# Editing a nanobody against the RNA polymerase sigma factor SigV

The target is SigV from Mariniblastus fucicola: MTQPITASELAQLLDLHANPLRLFAAQWSNSPDDCVQEAFVQLAAQTFKPEQPLSWLYQVVRRRALNDLRGSKRRTDRERQIARPDLVTSNPADQLMVHEEHQRIQKSLDSLPAESRELIVLRIWSGLKWSEIGELTGCSSSAAQRRFVLALSMMKESLESKCLTKRK

The starting nanobody, numbered sequentially along its chain: QVQLVESGGGLVQPGRSLRLSCAASGYDFSDILMAWYRQAPGKQRELVASIYDEELIIYADSVKGRFTISRDNGKNTVYLQMNSLKPEDTAVYYCNVHFSRYWGQGTQVTVSS

In silico complex, binder last:
């Protein structure tokens, strides 16, 4: 029997993983900050700490981000609420740098299908093992590895194609 | 507890080289993106280079061809080889783990004639 997550453990997860979780959520959701904030609120509310808190966070964020994608296709109006990710950052300079970094990473991924972007982000930034990535995406660890190799190949082809077609 | 310790900075003349090291501890970073950032006086911290593995390396345009990032997962350490240093490379250099909120104290690099 385990105890609830401690404030110290929660702070460490926020400091290390909130930014990668935000990048991951952005592959599906127009409101990635909300997805990450909700996942941490839910983690803090658990009676017992999940055995694998990081993997658990990715599962919650993924579920919420996919739900947001379906909802946001029906809503194109301006949100009146100010998007403040107070839970995931407290330093304005760090927030600006994180935003710019996310935009650069996203730009490099934009030519890929969403499933390929997801695998690249998971492998490169999440810190999850292949077995955890497989569980998250509904396949075996070996299947996740093969899908990642394919996604990486697609990204390489896209970059080479842009160079060749730009030459006109 | 995650710790990042930068080293290898110093004062050098333009055109010379330095090698920075970042020793990481308190977590298994072998499958995680690691990066070097720098901050010059009065400027915001900016990405210099990042590495996941030999196939996934990113450099800022200002350092391409002069700087090389590498890692040794057995030592949990990332390196930045800085060649052909210029005065505009003067900054405090920080390492960071997958753009987390963990930062070390940094190491000063000063390029001055």
């Amino acid at each position: 029997m385990t105890q609830p997550i401690t404030a110290s453990e929660l702070a460490q997860l926020l400091d290390l993983h909130a930014n990668p979780l935000r990048l991951f959520a952005a592959q599906w959701s127009n409101s990635p900050d909300d997805c990450v904030q909700e996942a941490f609120v839910q983690l803090a509310a658990q009676t017992f700490k999940p055995e694998q808190p990081l993997s658990w966070l990715y599962q919650v964020v993924r579920r919420r981000a996919l739900n947001d994608l379906r909802g946001s296709k029906r809503r194109t109006d301006r949100e009146r609420q100010i998007a403040r990710p107070d839970l995931v950052t407290s330093n304005p300079a760090d927030q600006l740098m994180v935003h710019e970094e996310h935009q650069r990473i996203q730009k490099s991924l934009d030519s890929l299908p969403a499933e390929s972007r997801e695998l690249i982000v998971l492998r490169i930034w999440s810190g999850l093992k292949w077995s955890e990535i497989g569980e998250l995406t509904g396949c075996s660890s070996s299947a996740a590895q093969r899908r990642f190799v394919l996604a990486l190949s697609m990204m390489k082809e896209s970059l080479e194609s842009k160079c060749l077609t730009k030459r006109k | 507890q995650v710790q990042l310790v930068e080293s290898g900075g110093g004062l050098v003349q333009p055109g010379r080289s330095l090698r920075l090291s970042c020793a990481a501890s308190g977590y298994d970073f072998s499958d995680i993106l690691m990066a070097w950032y720098r901050q010059a006086p009065g400027k915001q911290r900016e990405l210099v280079a990042s590495i996941y593995d030999e196939e996934l390396i990113i450099y800022a345009d200002s350092v391409k061809g002069r700087f090389t990032i590498s890692r040794d997962n057995g030592k949990n350490t990332v390196y930045l080889q800085m060649n052909s240093l210029k005065p505009e490379d003067t900054a405090v250099y920080y390492c960071n783990v997958h753009f987390s909120r963990y930062w070390g104290q940094g190491t000063q690099v000063t390029v001055s004639s």

All structures and binding outcomes described here are computed predictions, not measurements.

## Step 1: L to E at position 56, Y to F at position 102

The binder's L56, in CDR2, rests against target I124 and L152, while its Y102, in CDR3, lies along target Q12, D15 and L16. The pair of edits is strongly disfavored by the calculation, and the starting design remains the incumbent. The variant cannot be placed reliably. A carboxylate beside hydrophobic residues seems the likelier problem, though the lost hydroxyl at 102 is not tested separately.

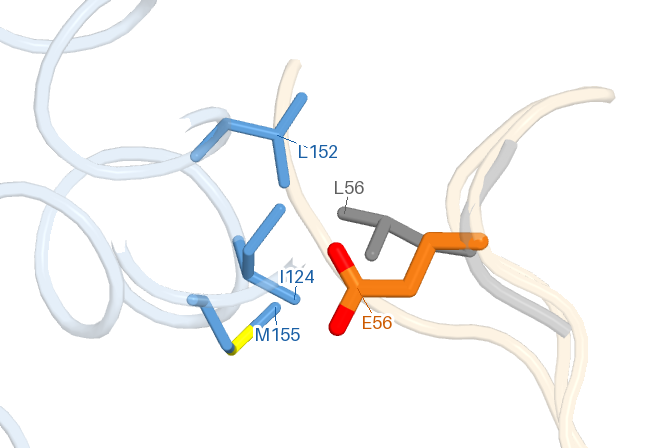
L to E at position 56, overlaid on the earlier pose near target I124, L152 and M155, with the old side chain gray, the new one orange and target residues blue. These views use one predicted model apiece and draw its polar contacts as dashes; a bond that most other predictions lack is treated as absent in the text.

## Step 2: L to W at position 33, S to Q at position 100

L33, in CDR1, sits against target I124 and W125 and makes a backbone hydrogen bond with I124. S100, in CDR3, touches target L16. Predicted affinity is far lower, and both edits are dropped. No dependable pose emerges. Each new side chain is larger, so crowding at either site is plausible.

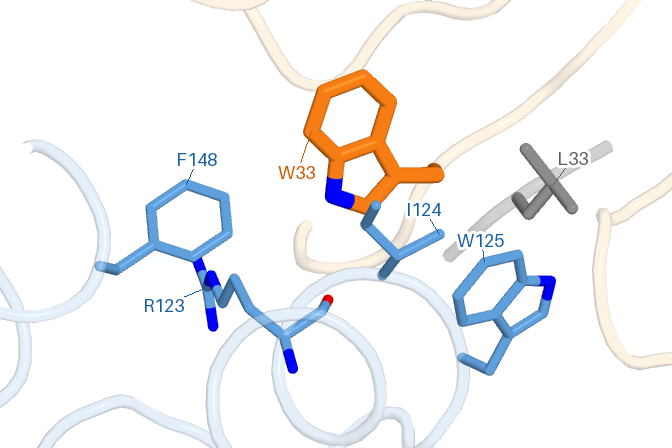
L to W at position 33, with target R123, I124, W125 and F148.

## Step 3: L to A at position 33, F to K at position 99

Here the leucine against target I124 and W125 changes along with F99 in CDR3, which nestles among target N19, L23, E101, H102, I105 and W125 and hydrogen-bonds to N19 through its backbone. The variant is predicted to bind more weakly and is set aside. Its pose is uncertain. Both edits remove hydrophobic bulk, and either could be responsible.

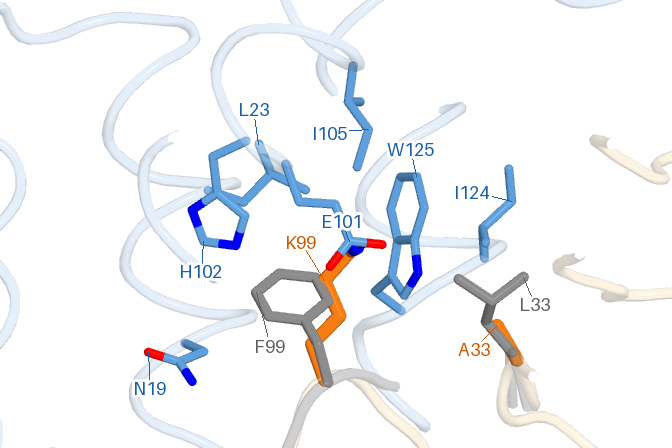
F to K at position 99 and L to A at position 33, with target N19, L23, E101, H102, I105, I124 and W125.

## Step 4: D to N at position 31, F to I at position 99

D31, in CDR1, forms a salt bridge with target R123, and F99 occupies the pocket around target L23 and I105. Predicted affinity is about unchanged, so the incumbent stays. N31 only grazes R123 and I124. I99 keeps the backbone bond to N19 and touches N19, P20, I105 and W125, while binder H98 gains a hydrogen bond to target H17. Another hydrophobic residue appears workable at 99, although the edits could be offsetting each other.

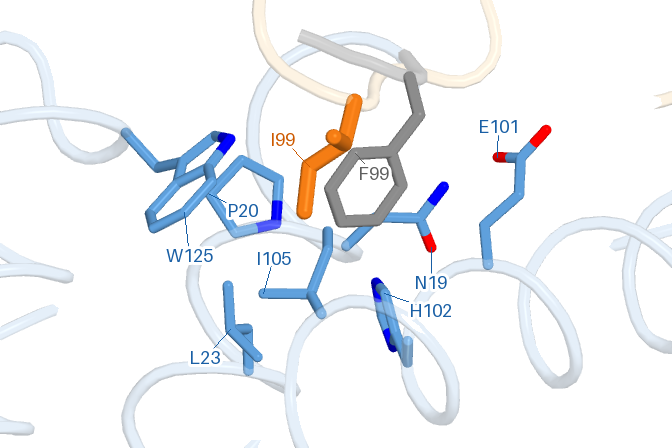
F to I at position 99, with target N19, P20, L23, E101, H102, I105 and W125.

## Step 5: R to N at position 101

The binder's R101, in CDR3, holds target D15 through both a salt bridge and a backbone hydrogen bond. The edit is favored by the calculation, and this variant becomes the incumbent. N101 gives up the salt bridge but keeps the backbone bond, and binder H98 gains a hydrogen bond to target W125. The charge pair is evidently dispensable, and the benefit may come from a small resettling of the loop.

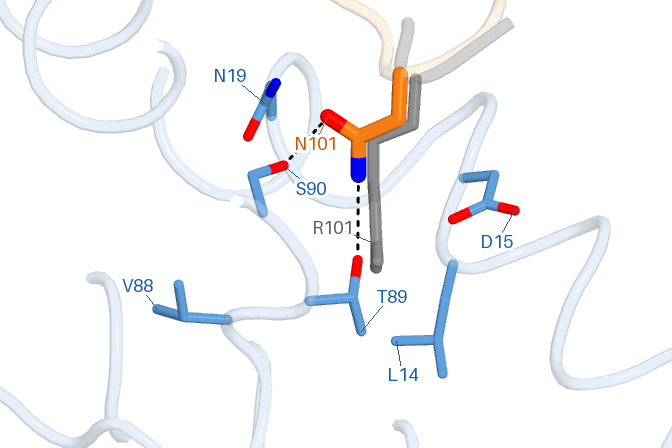
R to N at position 101, with target D15, N19, V88, T89 and S90.

## Step 6: L to N at position 56

In the incumbent, L56 leans on target I124. With asparagine the design is predicted to bind more weakly, so leucine stays. N56 still reaches I124, but an amide is probably a poorer partner for that hydrocarbon, in line with the glutamate in step 1. CDR3 contacts also shift: binder N101 gains a hydrogen bond to target N19, while V97 loses target L16 and H98 loses target E101.

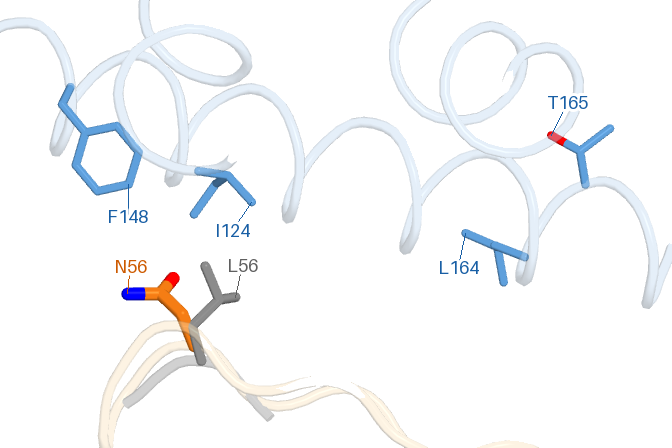
L to N at position 56, with target I124, F148, L164 and T165.

## Step 7: I to N at position 58, Y to V at position 102

I58, in CDR2, has no persistent contact with the target, and Y102 lies against target D15 and L16. Predicted affinity is higher, and both edits are carried forward. N58 stays clear of the interface, and V102 touches the same residues as the tyrosine. An aromatic ring is apparently unnecessary there, but the contacts neither explain the gain nor assign it to one edit.

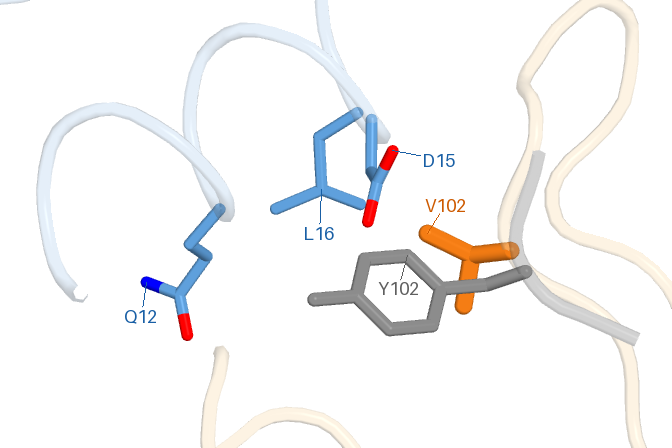
Y to V at position 102, with target Q12, D15 and L16.

## Step 8: F to D at position 29

F29, in CDR1, makes a hydrophobic contact with target L16. The calculation strongly disfavors aspartate, and the incumbent stands. The model finds no trustworthy placement for the variant. A short, charged side chain would cover L16 poorly, and the ring may also be needed to support CDR1 itself.

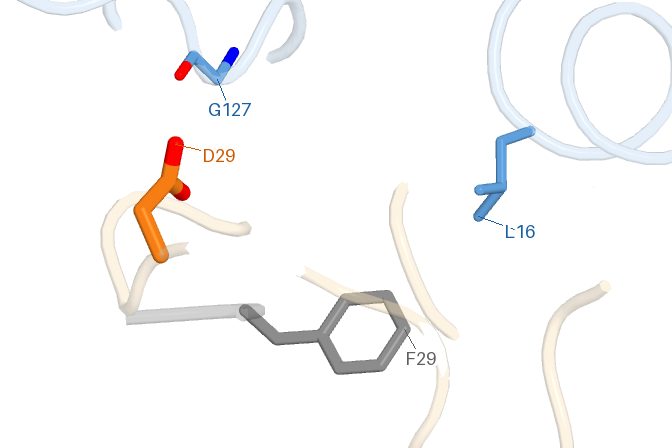
F to D at position 29, overlaid on the earlier pose near target L16 and G127.

## Step 9: F to G at position 99

F99 now touches target N19, P20, L23, E101, H102 and I105. The glycine variant is predicted to bind far more weakly and is discarded. Its binding mode is unresolved. Glycine would empty the pocket and loosen CDR3. Together with the isoleucine and lysine variants, this suggests that the site needs a substantial hydrophobic side chain.

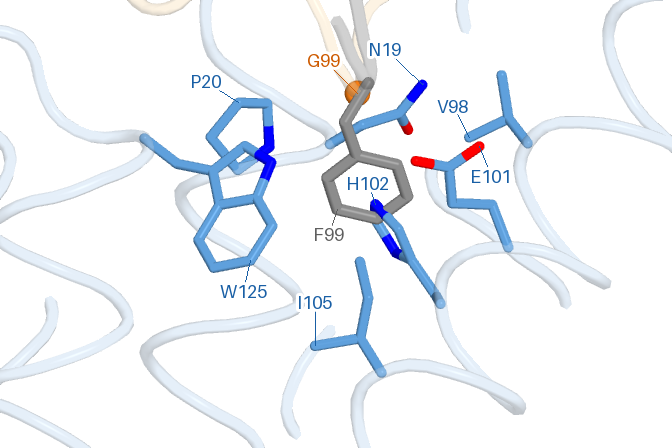
F to G at position 99, with target N19, P20, V98, E101, H102, I105 and W125.

## Step 10: D to N at position 31

This edit, paired with another in step 4, now comes alone, with D31 still salt-bridged to target R123. The variant is predicted to bind more tightly and takes over as the incumbent. N31 hydrogen-bonds to R123, and close contact with target W125 passes from binder H98 to F99. A neutral amide may keep a polar interaction at a lower cost in shed water. Isoleucine at 99 could have masked this benefit earlier, though the background has also changed.

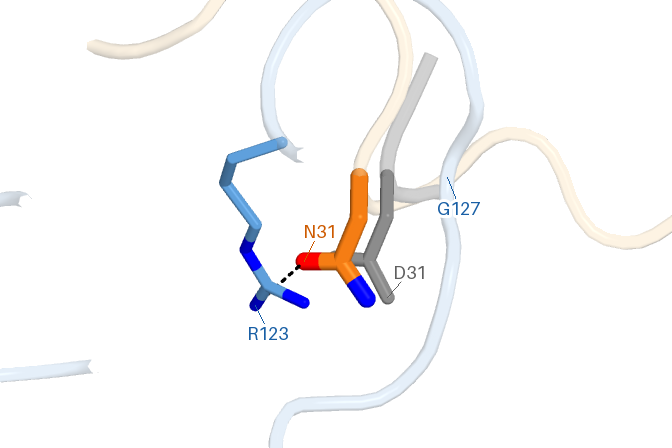
D to N at position 31, with target R123 and G127.

## Step 11: L to Y at position 33

L33 still lies against target I124 and W125, with its backbone bonded to I124. Predicted affinity is lower with tyrosine, and leucine is retained. Y33 touches both residues but lacks the backbone bond, while binder F29 loses target L16 and I32 loses target G127. The larger ring seems to nudge CDR1 out of position.

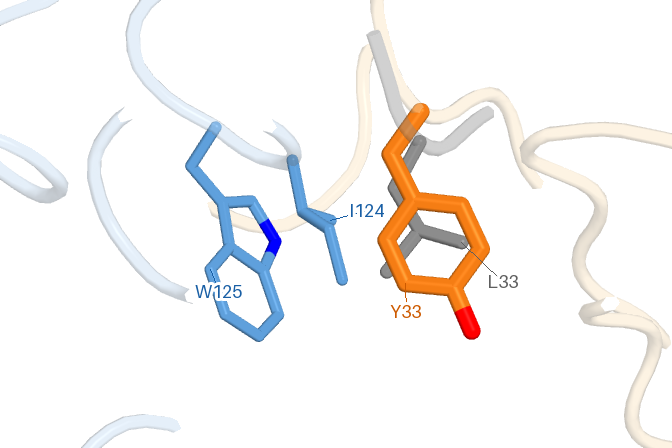
L to Y at position 33, with target I124 and W125.

## Step 12: Y to M at position 27, S to Y at position 100

Y27, in CDR1, touches target L16 and H17 and hydrogen-bonds to H17. S100 also borders L16. The combination is heavily disfavored by the calculation and goes no further. There is no credible pose to inspect. Methionine cannot reproduce the tyrosine's hydrogen bond, and a ring at 100 may not fit. Step 2 also enlarged S100, but neither step isolates that change.

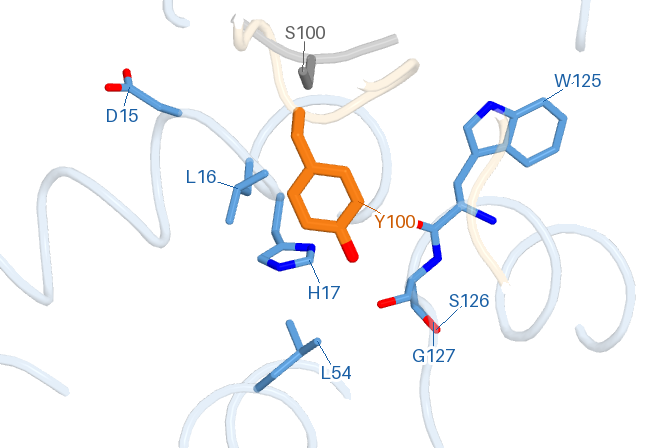
S to Y at position 100, overlaid on the earlier pose near target D15, L16, H17, W125 and G127.

## Step 13: I to Y at position 32, N to Y at position 101

I32, in CDR1, touches target G127, and N101 contacts target D15, including the backbone hydrogen bond. The calculation favors the pair, and both tyrosines enter the incumbent. Y32 keeps G127 and adds a hydrogen bond to target H17. Y101 keeps its hold on D15 and extends across target N19, S90, D94 and V98. Both rings reach additional, partly polar surface, which plausibly suits tyrosine, but their contributions cannot be separated here.

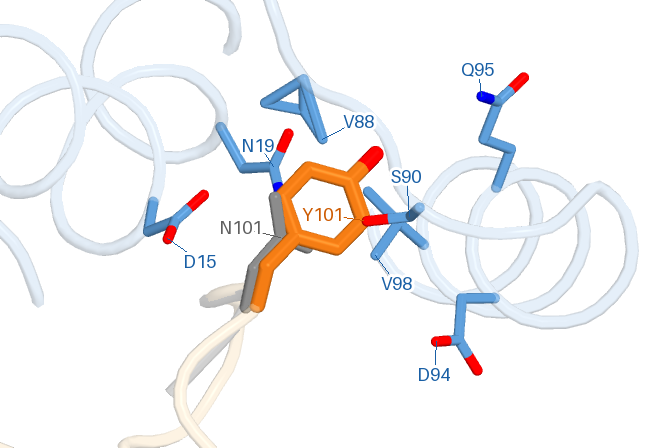
N to Y at position 101, with target D15, N19, S90, D94 and V98.

## Step 14: Y to S at position 32, Y to L at position 101

Y32 spans target H17 and G127, while Y101 covers the stretch from target D15 and N19 to S90, D94 and V98. Predicted affinity falls sharply, so the tyrosines stay. The variant has no well-defined pose. Serine is probably too short to bridge H17 and G127, and leucine offers no polar group to the surface around D15. Either loss could matter.

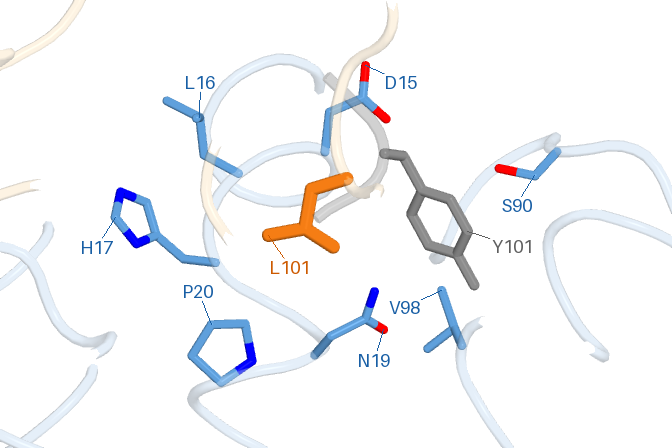
Y to L at position 101, overlaid on the earlier pose near target D15, N19, S90 and V98.

## Step 15: L to F at position 33

In this incumbent L33 contacts target I124 and W125, though without the earlier backbone bond. The phenylalanine variant is predicted to bind much more weakly and is not kept. F33 touches the same residues, and framework Y37 gains contact with target M97, so the contacts do not explain the drop. A rigid ring may fit this spot less well than a branched aliphatic chain.

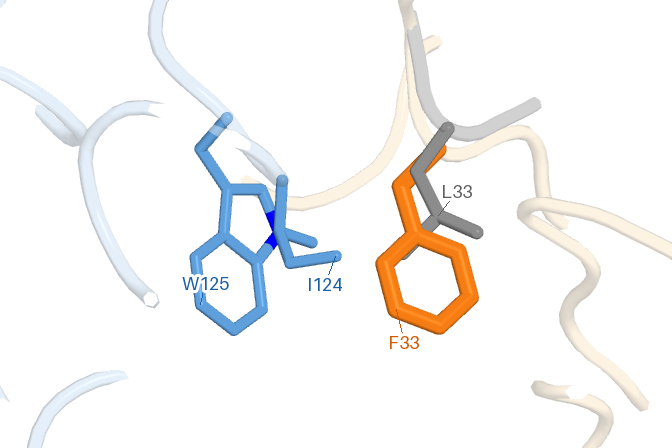
L to F at position 33, with target I124 and W125.

## Step 16: Y to R at position 101

Y101 bonds to the backbone of target D15 and touches N19, S90, D94 and V98. Restoring arginine leaves predicted affinity essentially level, and the incumbent keeps tyrosine. R101 preserves the backbone bond, regains the D15 salt bridge and hydrogen-bonds to the backbone of target T89, while binder Y27 picks up target Q12. These interactions may compensate for the lost ring contacts. Since asparagine was preferred to arginine in step 5, the ranking here seems to depend on the rest of the binder.

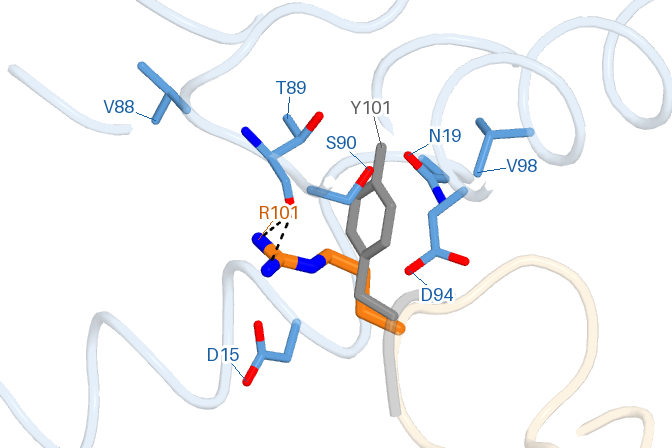
Y to R at position 101, with target D15, N19, T89, S90, D94 and V98.

## Step 17: L to Y at position 33

The edit from step 11 returns in the newer background, where L33 sits against target I124 and W125. It is disfavored by the calculation, and the incumbent is unchanged. Y33 keeps both contacts, binder Y37 gains target M97, and F99 gains target V98. As with phenylalanine, added contacts bring no predicted benefit, which points to shape at 33 as the likely issue.

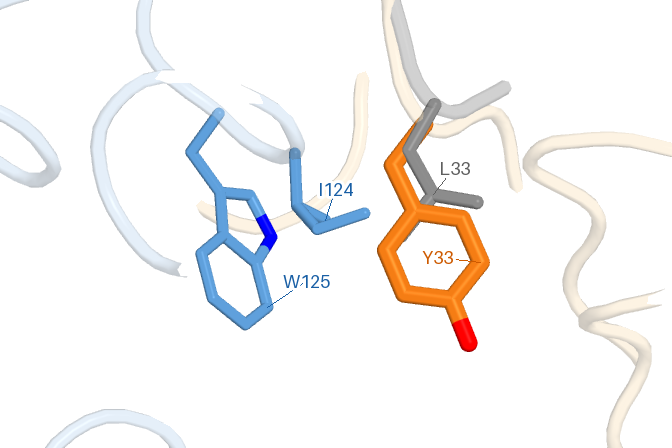
L to Y at position 33, with target I124 and W125.

## The final design and what SigV wants

The best design is the incumbent from step 13: QVQLVESGGGLVQPGRSLRLSCAASGYDFSNYLMAWYRQAPGKQRELVASIYDEELINYADSVKGRFTISRDNGKNTVYLQMNSLKPEDTAVYYCNVHFSYVWGQGTQVTVSS

It carries D to N at position 31, I to Y at position 32, I to N at position 58, R to Y at position 101 (by way of N) and Y to V at position 102. It is predicted to bind far more tightly than the start, with a confidently modelled interface.

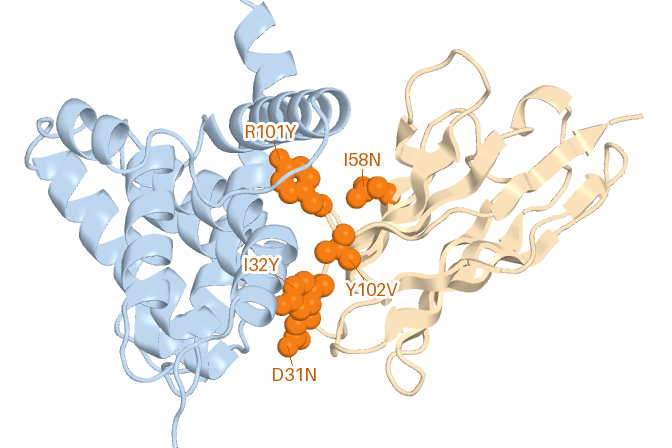
The final complex, with the target pale blue, the binder pale orange and side chains that differ from the start as orange spheres.

The predictions favor a hydrophobic core of contacts. Binder F99 fills the pocket lined by target P20, L23, I105 and W125, F29 covers target L16, and leucines at 33 and 56 meet target I124. At 33, no replacement tried matches leucine. Target L16 is also surrounded by binder Y27, V97, S100 and V102, and a small residue at 100 looks prudent, although that evidence comes only from paired edits.

Around this core, the predictions favor side chains that can hydrogen-bond. Binder Y27 and Y32 engage target H17, while the unedited Y52 bonds to target R123 and H98 to target E101 and W125. Neutral asparagine is preferred to aspartate at 31, even though it ends up against target G127 and no longer R123. Position 101 keeps its backbone bond to target D15 with asparagine, tyrosine or arginine, and neither starting salt bridge appears necessary.

The changes to avoid, by these predictions, are aromatic rings at 33, a charge at 29, polar residues at 56, an emptied pocket at 99, and swapping the tyrosines at 32 and 101 together for serine and leucine.